# Varying a minibinder against Gila monster phospholipase A2

The target is phospholipase A2, isozymes PA3A/PA3B/PA5, from Heloderma suspectum.

Target sequence: GAFIMPGTLWCGAGNAASDYSQLGTEKDTDMCCRDHDHCENWISALEYKHGMRNYYPSTISHCDCDNQFRSCLMKLKDGTADYVGQTYFNVLKIPCFELEEGEGCVDWNFWLECTESKIMPVAKLVSAAPYQAQAETQSGEGR

Starting binder: GDRKSEADEILAKIFALLLDNSPDIEKDVGREVLAQAQKLHKKIKRIAARDAKNLGLTEAQKEQVINFGKIIKIVKAKLN

Co-folded model of the target and the binder:
């Protein structure tokens, strides 16, 4: 089964929710993850899409989605949110992409050589922006 | 295709392993996660090498492959 952050239904490799309205006990963090999971533009690991193959071992998302995700988590000033954000952006350094008009391959032969190209929106990778933890430390125990 | 895949699951397991500071982490579980990550990395490198010959890779794409290798090294260090 897919790993999901404890206390959430949407933060992880899959989701445990039975429908959109379900949230885990970490509601605010989970809403950020839920929104990110519903990003309309993504490229799965090793998938060729938008004129580019994703060689990262994780799904990558359009930068609008990742920027919203980072902002959503940072706004909470919450330990769980910071944990998710630091993992995604700082530890795993998952990139995002923008779309830019360019020549993209749309057909290949048996040898995986490109046989047809067209001008289309092509994905361009953008490095992960750092996540800055916002939760306040309330005691020396948590440092 | 599906938004999330087996690779996402492997990366999530790596995440859990890297951030677990518990002294009771099972070494066998960690070694299995490492083996899965190494197998995935080998697959990624094969595909990247093939594509480099046929399509060319941008510097950012080459960096994707290198960055996963760095994560694997961190996992190995944690298990030693």
């Amino acid at each position: 089964g897919a790993f999901i952050m404890p206390g959430t239904l949407w933060c992880g490799a899959g989701n445990a929710a039975s429908d959109y309205s379900q949230l885990g006990t970490e509601k605010d963090t989970d809403m950020c993850c839920r929104d990110h999971d519903h990003c309309e533009n993504w490229i799965s690991a090793l998938e060729y899409k938008h004129g580019m193959r994703n060689y990262y071992p994780s799904t990558i998302s359009h930068c609008d989605c990742d920027n919203q995700f980072r902002s959503c988590l940072m706004k909470l000033k919450d330990g769980t949110a910071d944990y998710v954000g630091q993992t995604y952006f700082n530890v795993l350094k998952i990139p995002c992409f923008e779309l830019e008009e360019g020549e993209g391959c749309v057909d290949w032969n048996f040898w995986l050589e490109c046989t047809e190209s067209k001008i289309m929106p092509v994905a361009k990778l953008v490095s992960a922006a750092p996540y800055q933890a916002q939760a306040e430390t309330q005691s020396g125990e948590g440092r | 295709g599906d938004r999330k895949s087996e690779a996402d699951e492997i990366l999530a397991k790596i995440f859990a392993l890297l951030l677990d500071n518990s002294p009771d982490i099972e070494k066998d579980v960690g070694r299995e996660v490492l083996a899965q990550a190494q197998k995935l990395h080998k697959k990624i490198k094969r595909i990247a090498a093939r594509d480099a010959k046929n399509l060319g890779l941008t510097e950012a794409q080459k960096e994707q492959v290198i960055n996963f290798g760095k994560i694997i090294k961190i996992v190995k260090a944690k298990l030693n």

All structures and binding outcomes described here are computed predictions, and none has been measured in an assay.

## The binder's opening loop and first helix

Round 1 makes D2->P + L19->M + A60->L + I71->L and ranks about the same as the start, which remains the running best. In the binder's opening loop, P2 trades a backbone hydrogen bond to target S44 for packing against target W42. In the helices, M19 only grazes target Y83, L60 keeps the contact with target L125, and L71 loses hold of target L92.

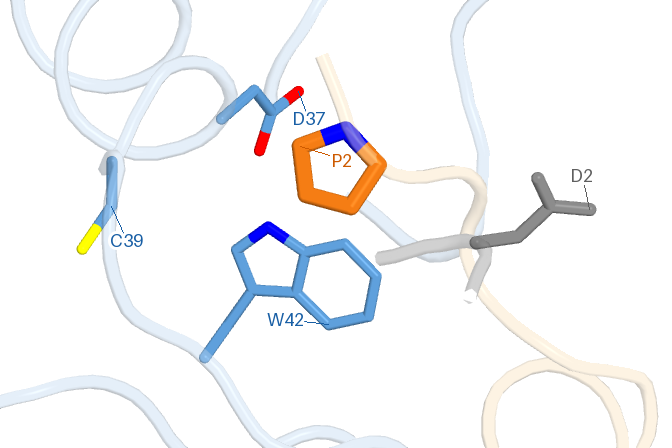
D2->P near target D37, C39 and W42, with the old binder overlaid on the new pose, the old side chain gray, the new one orange and target residues blue. These views use one predicted model apiece and draw its polar contacts as dashes; the description keeps to bonds found in a majority of the models.

Round 2 tries L19->M alone, which is predicted to be tolerated, with no gain to carry forward. On the first helix, leucine rests against target Y83 and T87, while methionine keeps only Y83. The T87 contact appears dispensable here.

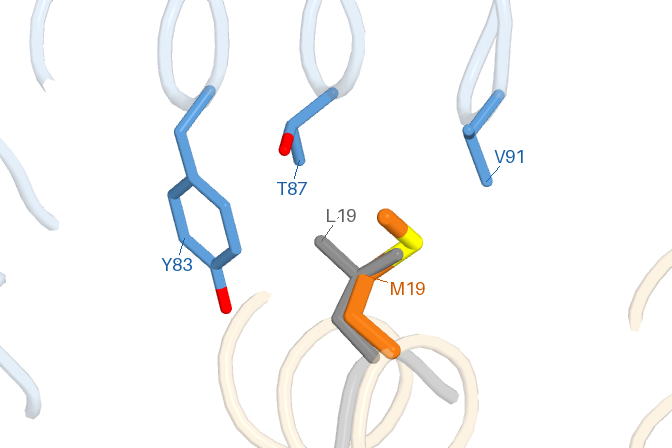
L19->M beside target Y83, T87 and V91.

In round 3, R3->H + K4->G + E9->I + V65->P leaves the modelled interaction about level and is not kept. The binder loses R3's hydrogen bonds to target H36, S44, T59 and S61, and K4's salt bridge to target D37. I9 adds packing against target G1, and P65 stays on target Y55. New backbone hydrogen bonds from the binder's tip to target D37 and N15 may compensate, suggesting an adaptable loop.

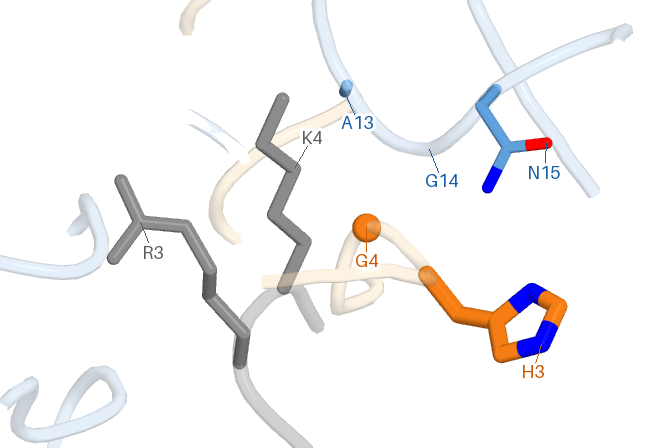
R3->H + K4->G near target A13, G14 and N15, with the old binder overlaid on the new pose.

Round 4 isolates D2->P, and the design ranks worse than the start. Proline lies against target D37 and W42, but the loop loses backbone hydrogen bonds to target S44 and T59. Its rigid ring and missing amide hydrogen may be responsible, although round 1 absorbs similar losses.

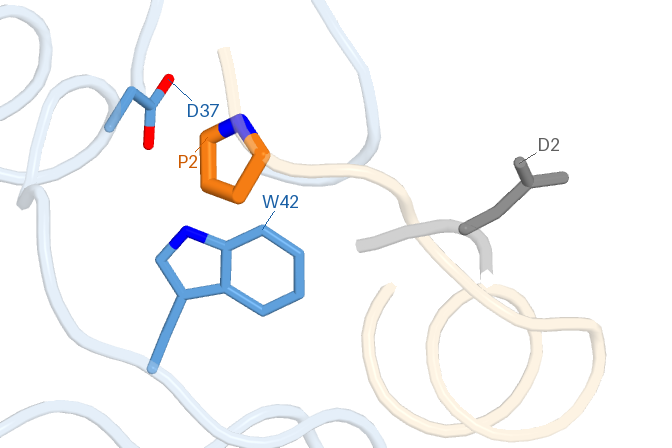
D2->P beside target D37 and W42, with the old binder overlaid on the new pose.

## Around target P57 and D37

Round 5 puts F68->Y in the third helix, a mutation predicted to be damaging. Either ring touches target P57, but with tyrosine, binder L11 loses that proline and binder D8 loses its hydrogen bond to target S58. The added hydroxyl may unsettle nearby packing.

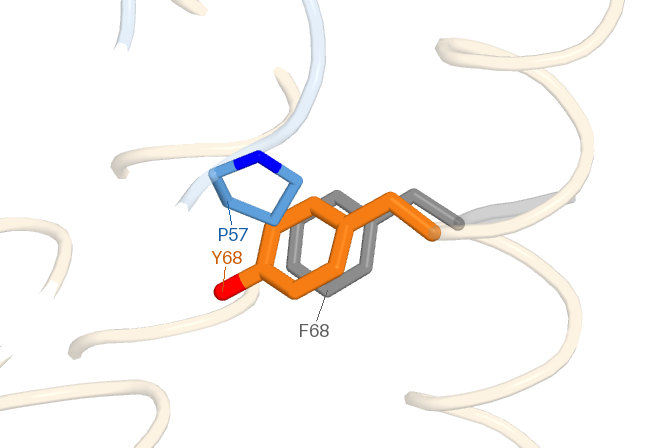
F68->Y next to target P57.

With K4->R in round 6, the modelled interaction gets weaker. Arginine preserves the salt bridge to target D37 and the hydrogen bond to target G12's backbone, yet neighboring binder R3 loses its bonds to target S44 and S61. Keeping the charge seems insufficient when the surrounding loop shifts.

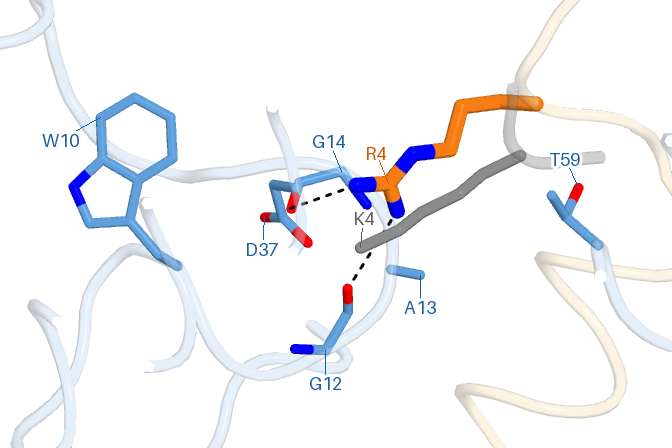
K4->R among target G12, A13, G14 and D37.

Round 7 introduces I44->Y in the second helix and is predicted to bind far worse. Isoleucine fits against target L46, Y55 and P57. Tyrosine retains these and adds packing and a hydrogen bond with target Y56, but binder R3 and D8 lose hydrogen bonds elsewhere. The large ring may fit only at the expense of the wider interface.

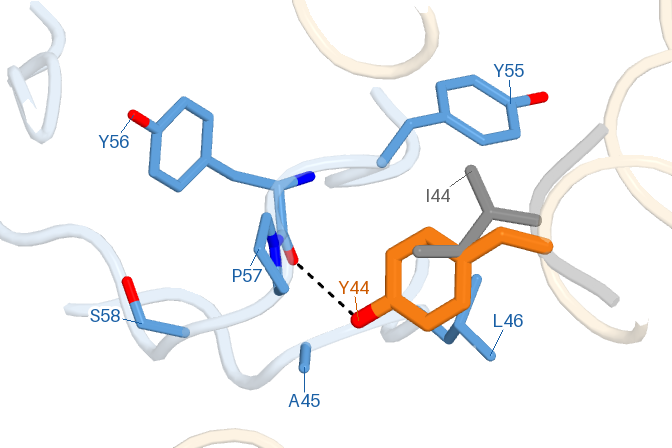
I44->Y against target L46, Y55, Y56 and P57.

F68->L, in round 8, ranks worse, so the start is still the running best. Leucine also reaches target P57, while binder L11 loses target L92. Together with round 5, this suggests that position 68 suits a full-sized, wholly nonpolar ring.

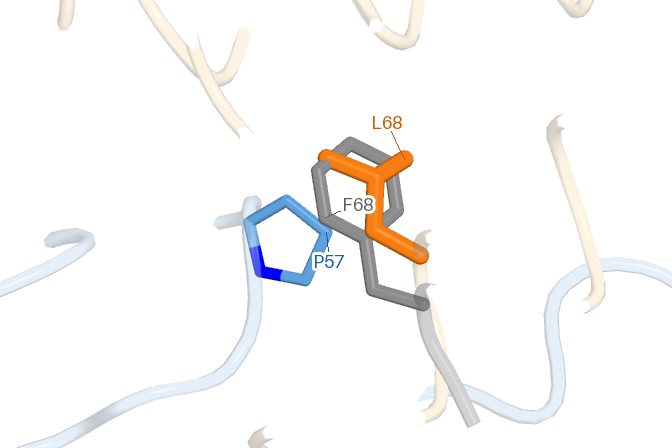
F68->L next to target P57.

## Along the first helix, from target A13 to V91

Round 9 combines K4->H + D8->E + F15->A, is predicted to be advantageous, and becomes the running best. H4 keeps target A13 but gives up the salt bridge. E8 still hydrogen bonds to target T59 and gains a backbone-to-backbone bond with target P57. A15 touches target L92 in place of Y83 and T87, and binder L18 now reaches target V91. Removing the bulky ring may let the helix settle better, though no single mutation can take the credit.

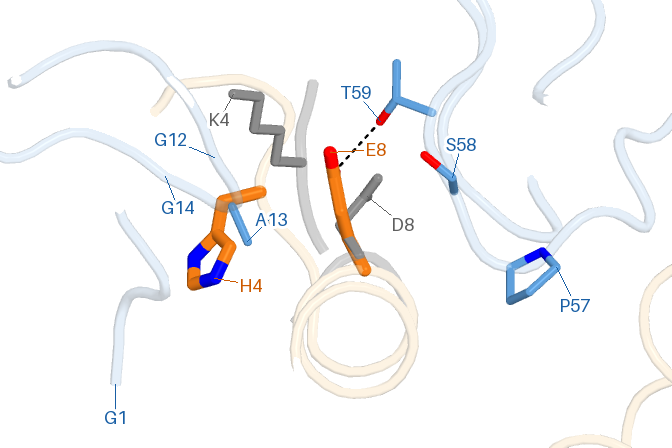
D8->E + K4->H near target A13, P57, S58 and T59.

Round 10 adds G1->Q + L19->F + A48->M + R50->I, ranks about level with the new running best, and is set aside. Position 1 still makes no lasting contact, F19 keeps target Y83 but loses T87 and V91, and M48 stays on target Y55. I50 removes a positive charge near target R53 but loosens the packing on target L112, so gains and losses may cancel.

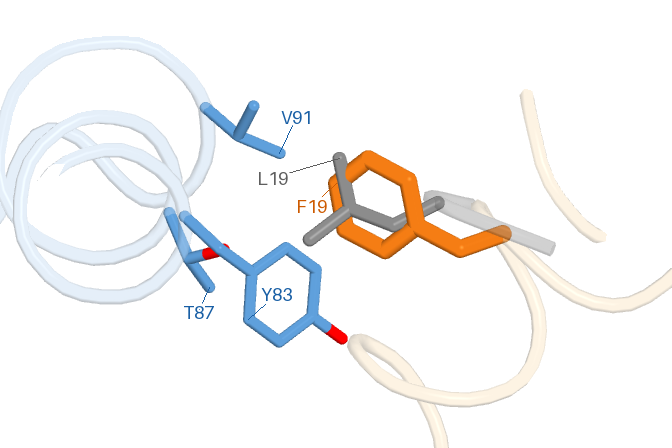
L19->F beside target Y83, T87 and V91.

Round 11 tests H4->W + K13->V + I44->G, and the modelled interaction gets much weaker. W4 and V13 retain target A13 and F3, respectively. G44, however, leaves target Y55 and P57 and scarcely reaches L46. That lost hydrophobic packing is a plausible cause, although the mutation is not tested alone.

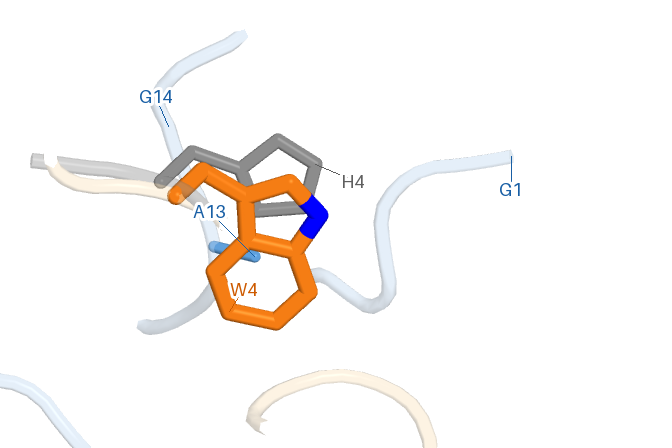
H4->W near target G1, A13 and G14.

In round 12, H4->F + L11->V + L18->I + I74->Q is predicted to be tolerated, leaving the running best unchanged. F4 adds contact with target T59, V11 keeps target P57 and L92 but drops S58, and I18 holds target V91. Position 74 has no steady partner before or after. The largely preserved hydrophobic contacts may explain the even result.

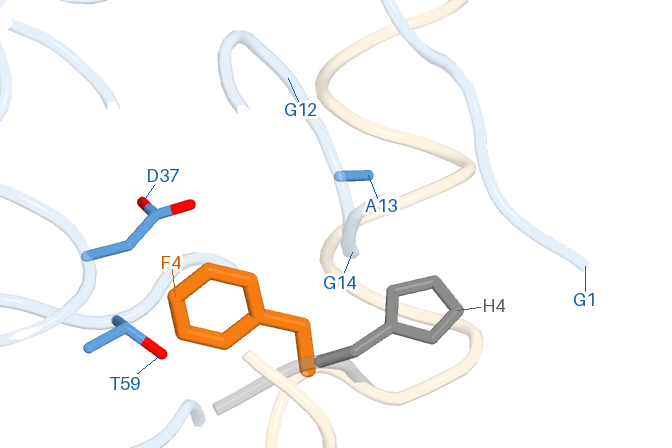
H4->F near target A13, D37 and T59.

## The third helix and target L125

Round 13 makes A60->L alone, and the design is predicted to bind better, becoming the running best. Alanine touches only target L125, whereas leucine extends to V126 on the same strand, probably burying more nonpolar surface. The same mutation brings no net gain in round 1, where it has different companions and does not reach V126.

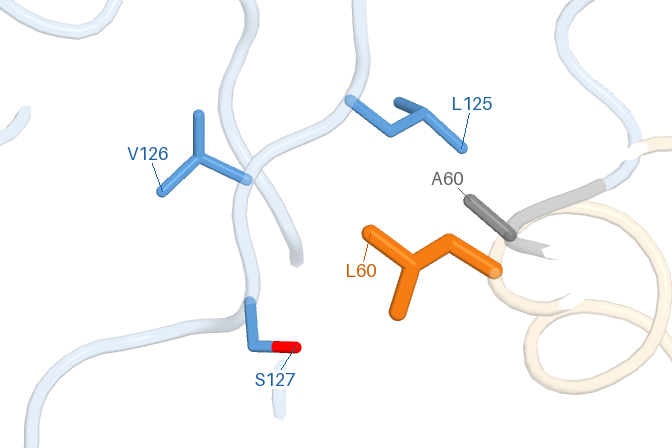
A60->L against target L125, V126 and S127.

Round 14 brings R3->Y + E8->Q + K13->Y + Q64->I and ranks worse. Binder Q64 hydrogen bonds to target N54 and the backbone of Y55; isoleucine cannot, and only packs against target Y56, P95 and L125. Q8 loses the bonds to target P57 and T59, Y3 exchanges arginine's polar network for target L46, and Y13 stays on target F3. The lost hydrogen bonds probably matter, but their separate costs are unknown.

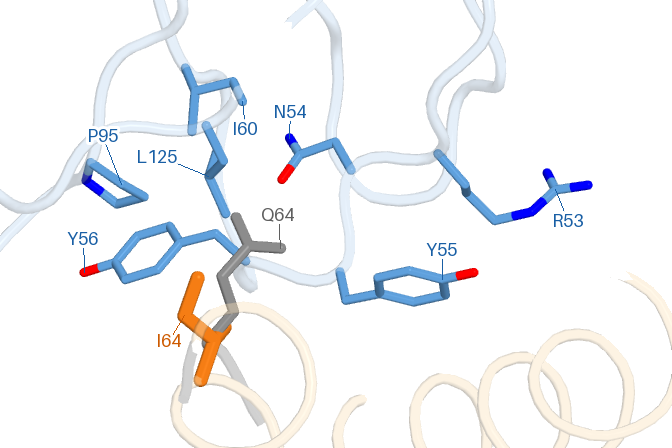
Q64->I among target N54, Y55, Y56, P95 and L125.

## Between the target's N-terminus and L92

Round 15 applies H4->G + E9->I + A15->G with little change in predicted binding, so the round 13 design stays. G4 only brushes target A13 and G14, and G15 loosens the contact with target L92. Positions 4 and 9 both lose hydrogen bonds to target G1. New packing of I9 on target A2 and a salt bridge from binder R3 to target D37 may offset this.

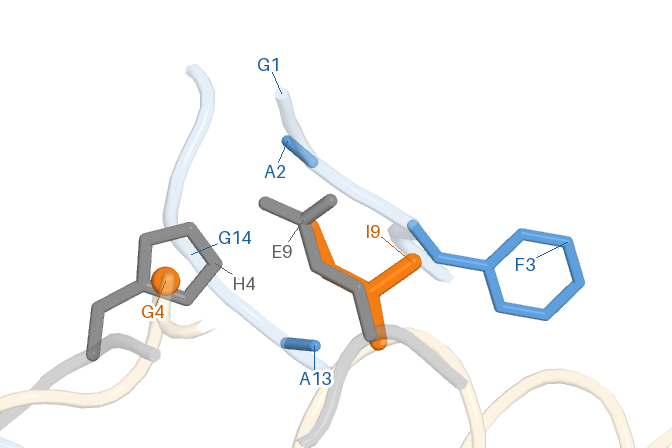
E9->I + H4->G near target G1, A2, A13 and G14.

A7->W + E8->K + E9->W + R50->M, in round 16, is predicted to be severely damaging. Position 7 moves from target P57 to A45 and L46, K8 loses the bonds to target P57 and T59, and W9 leaves target G1 and A13 for F3. M50 retains target L112. Two bulky rings flanking a charge reversal may displace the start of the first helix.

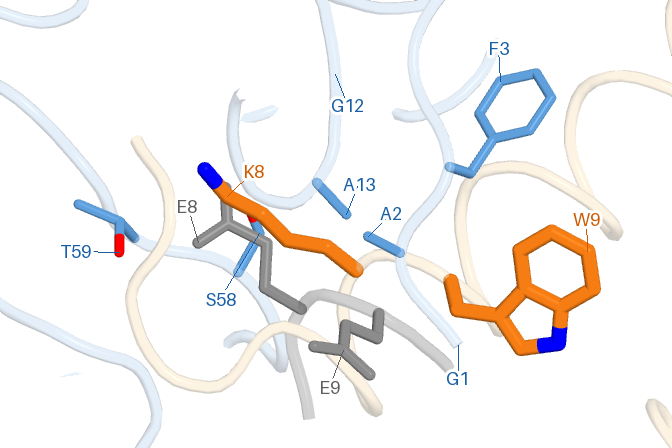
E8->K + E9->W near target F3, A13, S58 and T59.

Round 17 makes H4->G + A15->G + L18->I + L19->M and ranks slightly better, becoming the running best. Both glycines make only glancing contact, I18 keeps target V91, and M19 holds target Y83 and V91 while losing T87. Elsewhere, binder L40 gains target P57 and binder Q61 gains target L125. The helices may sit a little better, but the contacts offer no clear explanation.

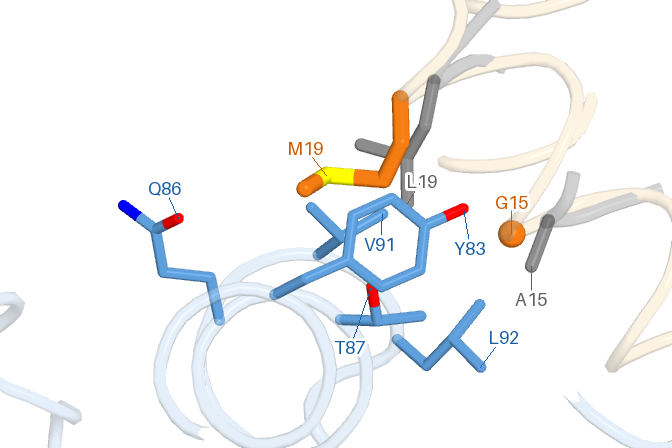
L19->M + A15->G near target Y83, T87, V91 and L92.

## The interface as a whole

The overall best is the round 17 design, which carries K4->G + D8->E + F15->G + L18->I + L19->M + A60->L relative to the start. It ranks far better than the start, and its interface is predicted with confidence.

Final binder: GDRGSEAEEILAKIGALIMDNSPDIEKDVGREVLAQAQKLHKKIKRIAARDAKNLGLTELQKEQVINFGKIIKIVKAKLN

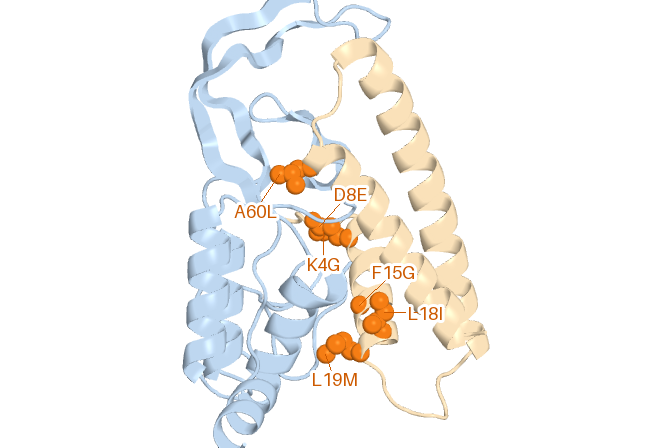
The whole final complex, with the target pale blue, the binder pale orange and side chains that differ from the start as orange spheres.

The predictions favor a closely fitted hydrophobic surface over target Y55 and P57, supplied by binder A7, L11, L40, I44, A48 and F68. Isoleucine at 44 and phenylalanine at 68 outrank each alternative tried. Leucine at 60, facing target L125, is the only mutation predicted to help on its own.

Around that surface, the favored designs keep polar partners: binder E8 for target T59, D51 and Q61 for target R53, and Q64 for target N54 and the Y55 backbone. D51 and Q61 are never varied, so their support comes from contacts alone. Grouped mutations point to a small residue at binder position 15 and nonpolar side chains at 18 and 19, facing target V91 and Y83, while position 4 can do without its salt bridge.

The predictions disfavor tyrosine at binder position 44, tyrosine or leucine at 68, arginine at 4 and a lone proline mutation at 2. With less certainty, because these changes come in groups, they also argue against glycine at 44, large rings at 7 and 9, and giving up the hydrogen bonds at 8 and 64.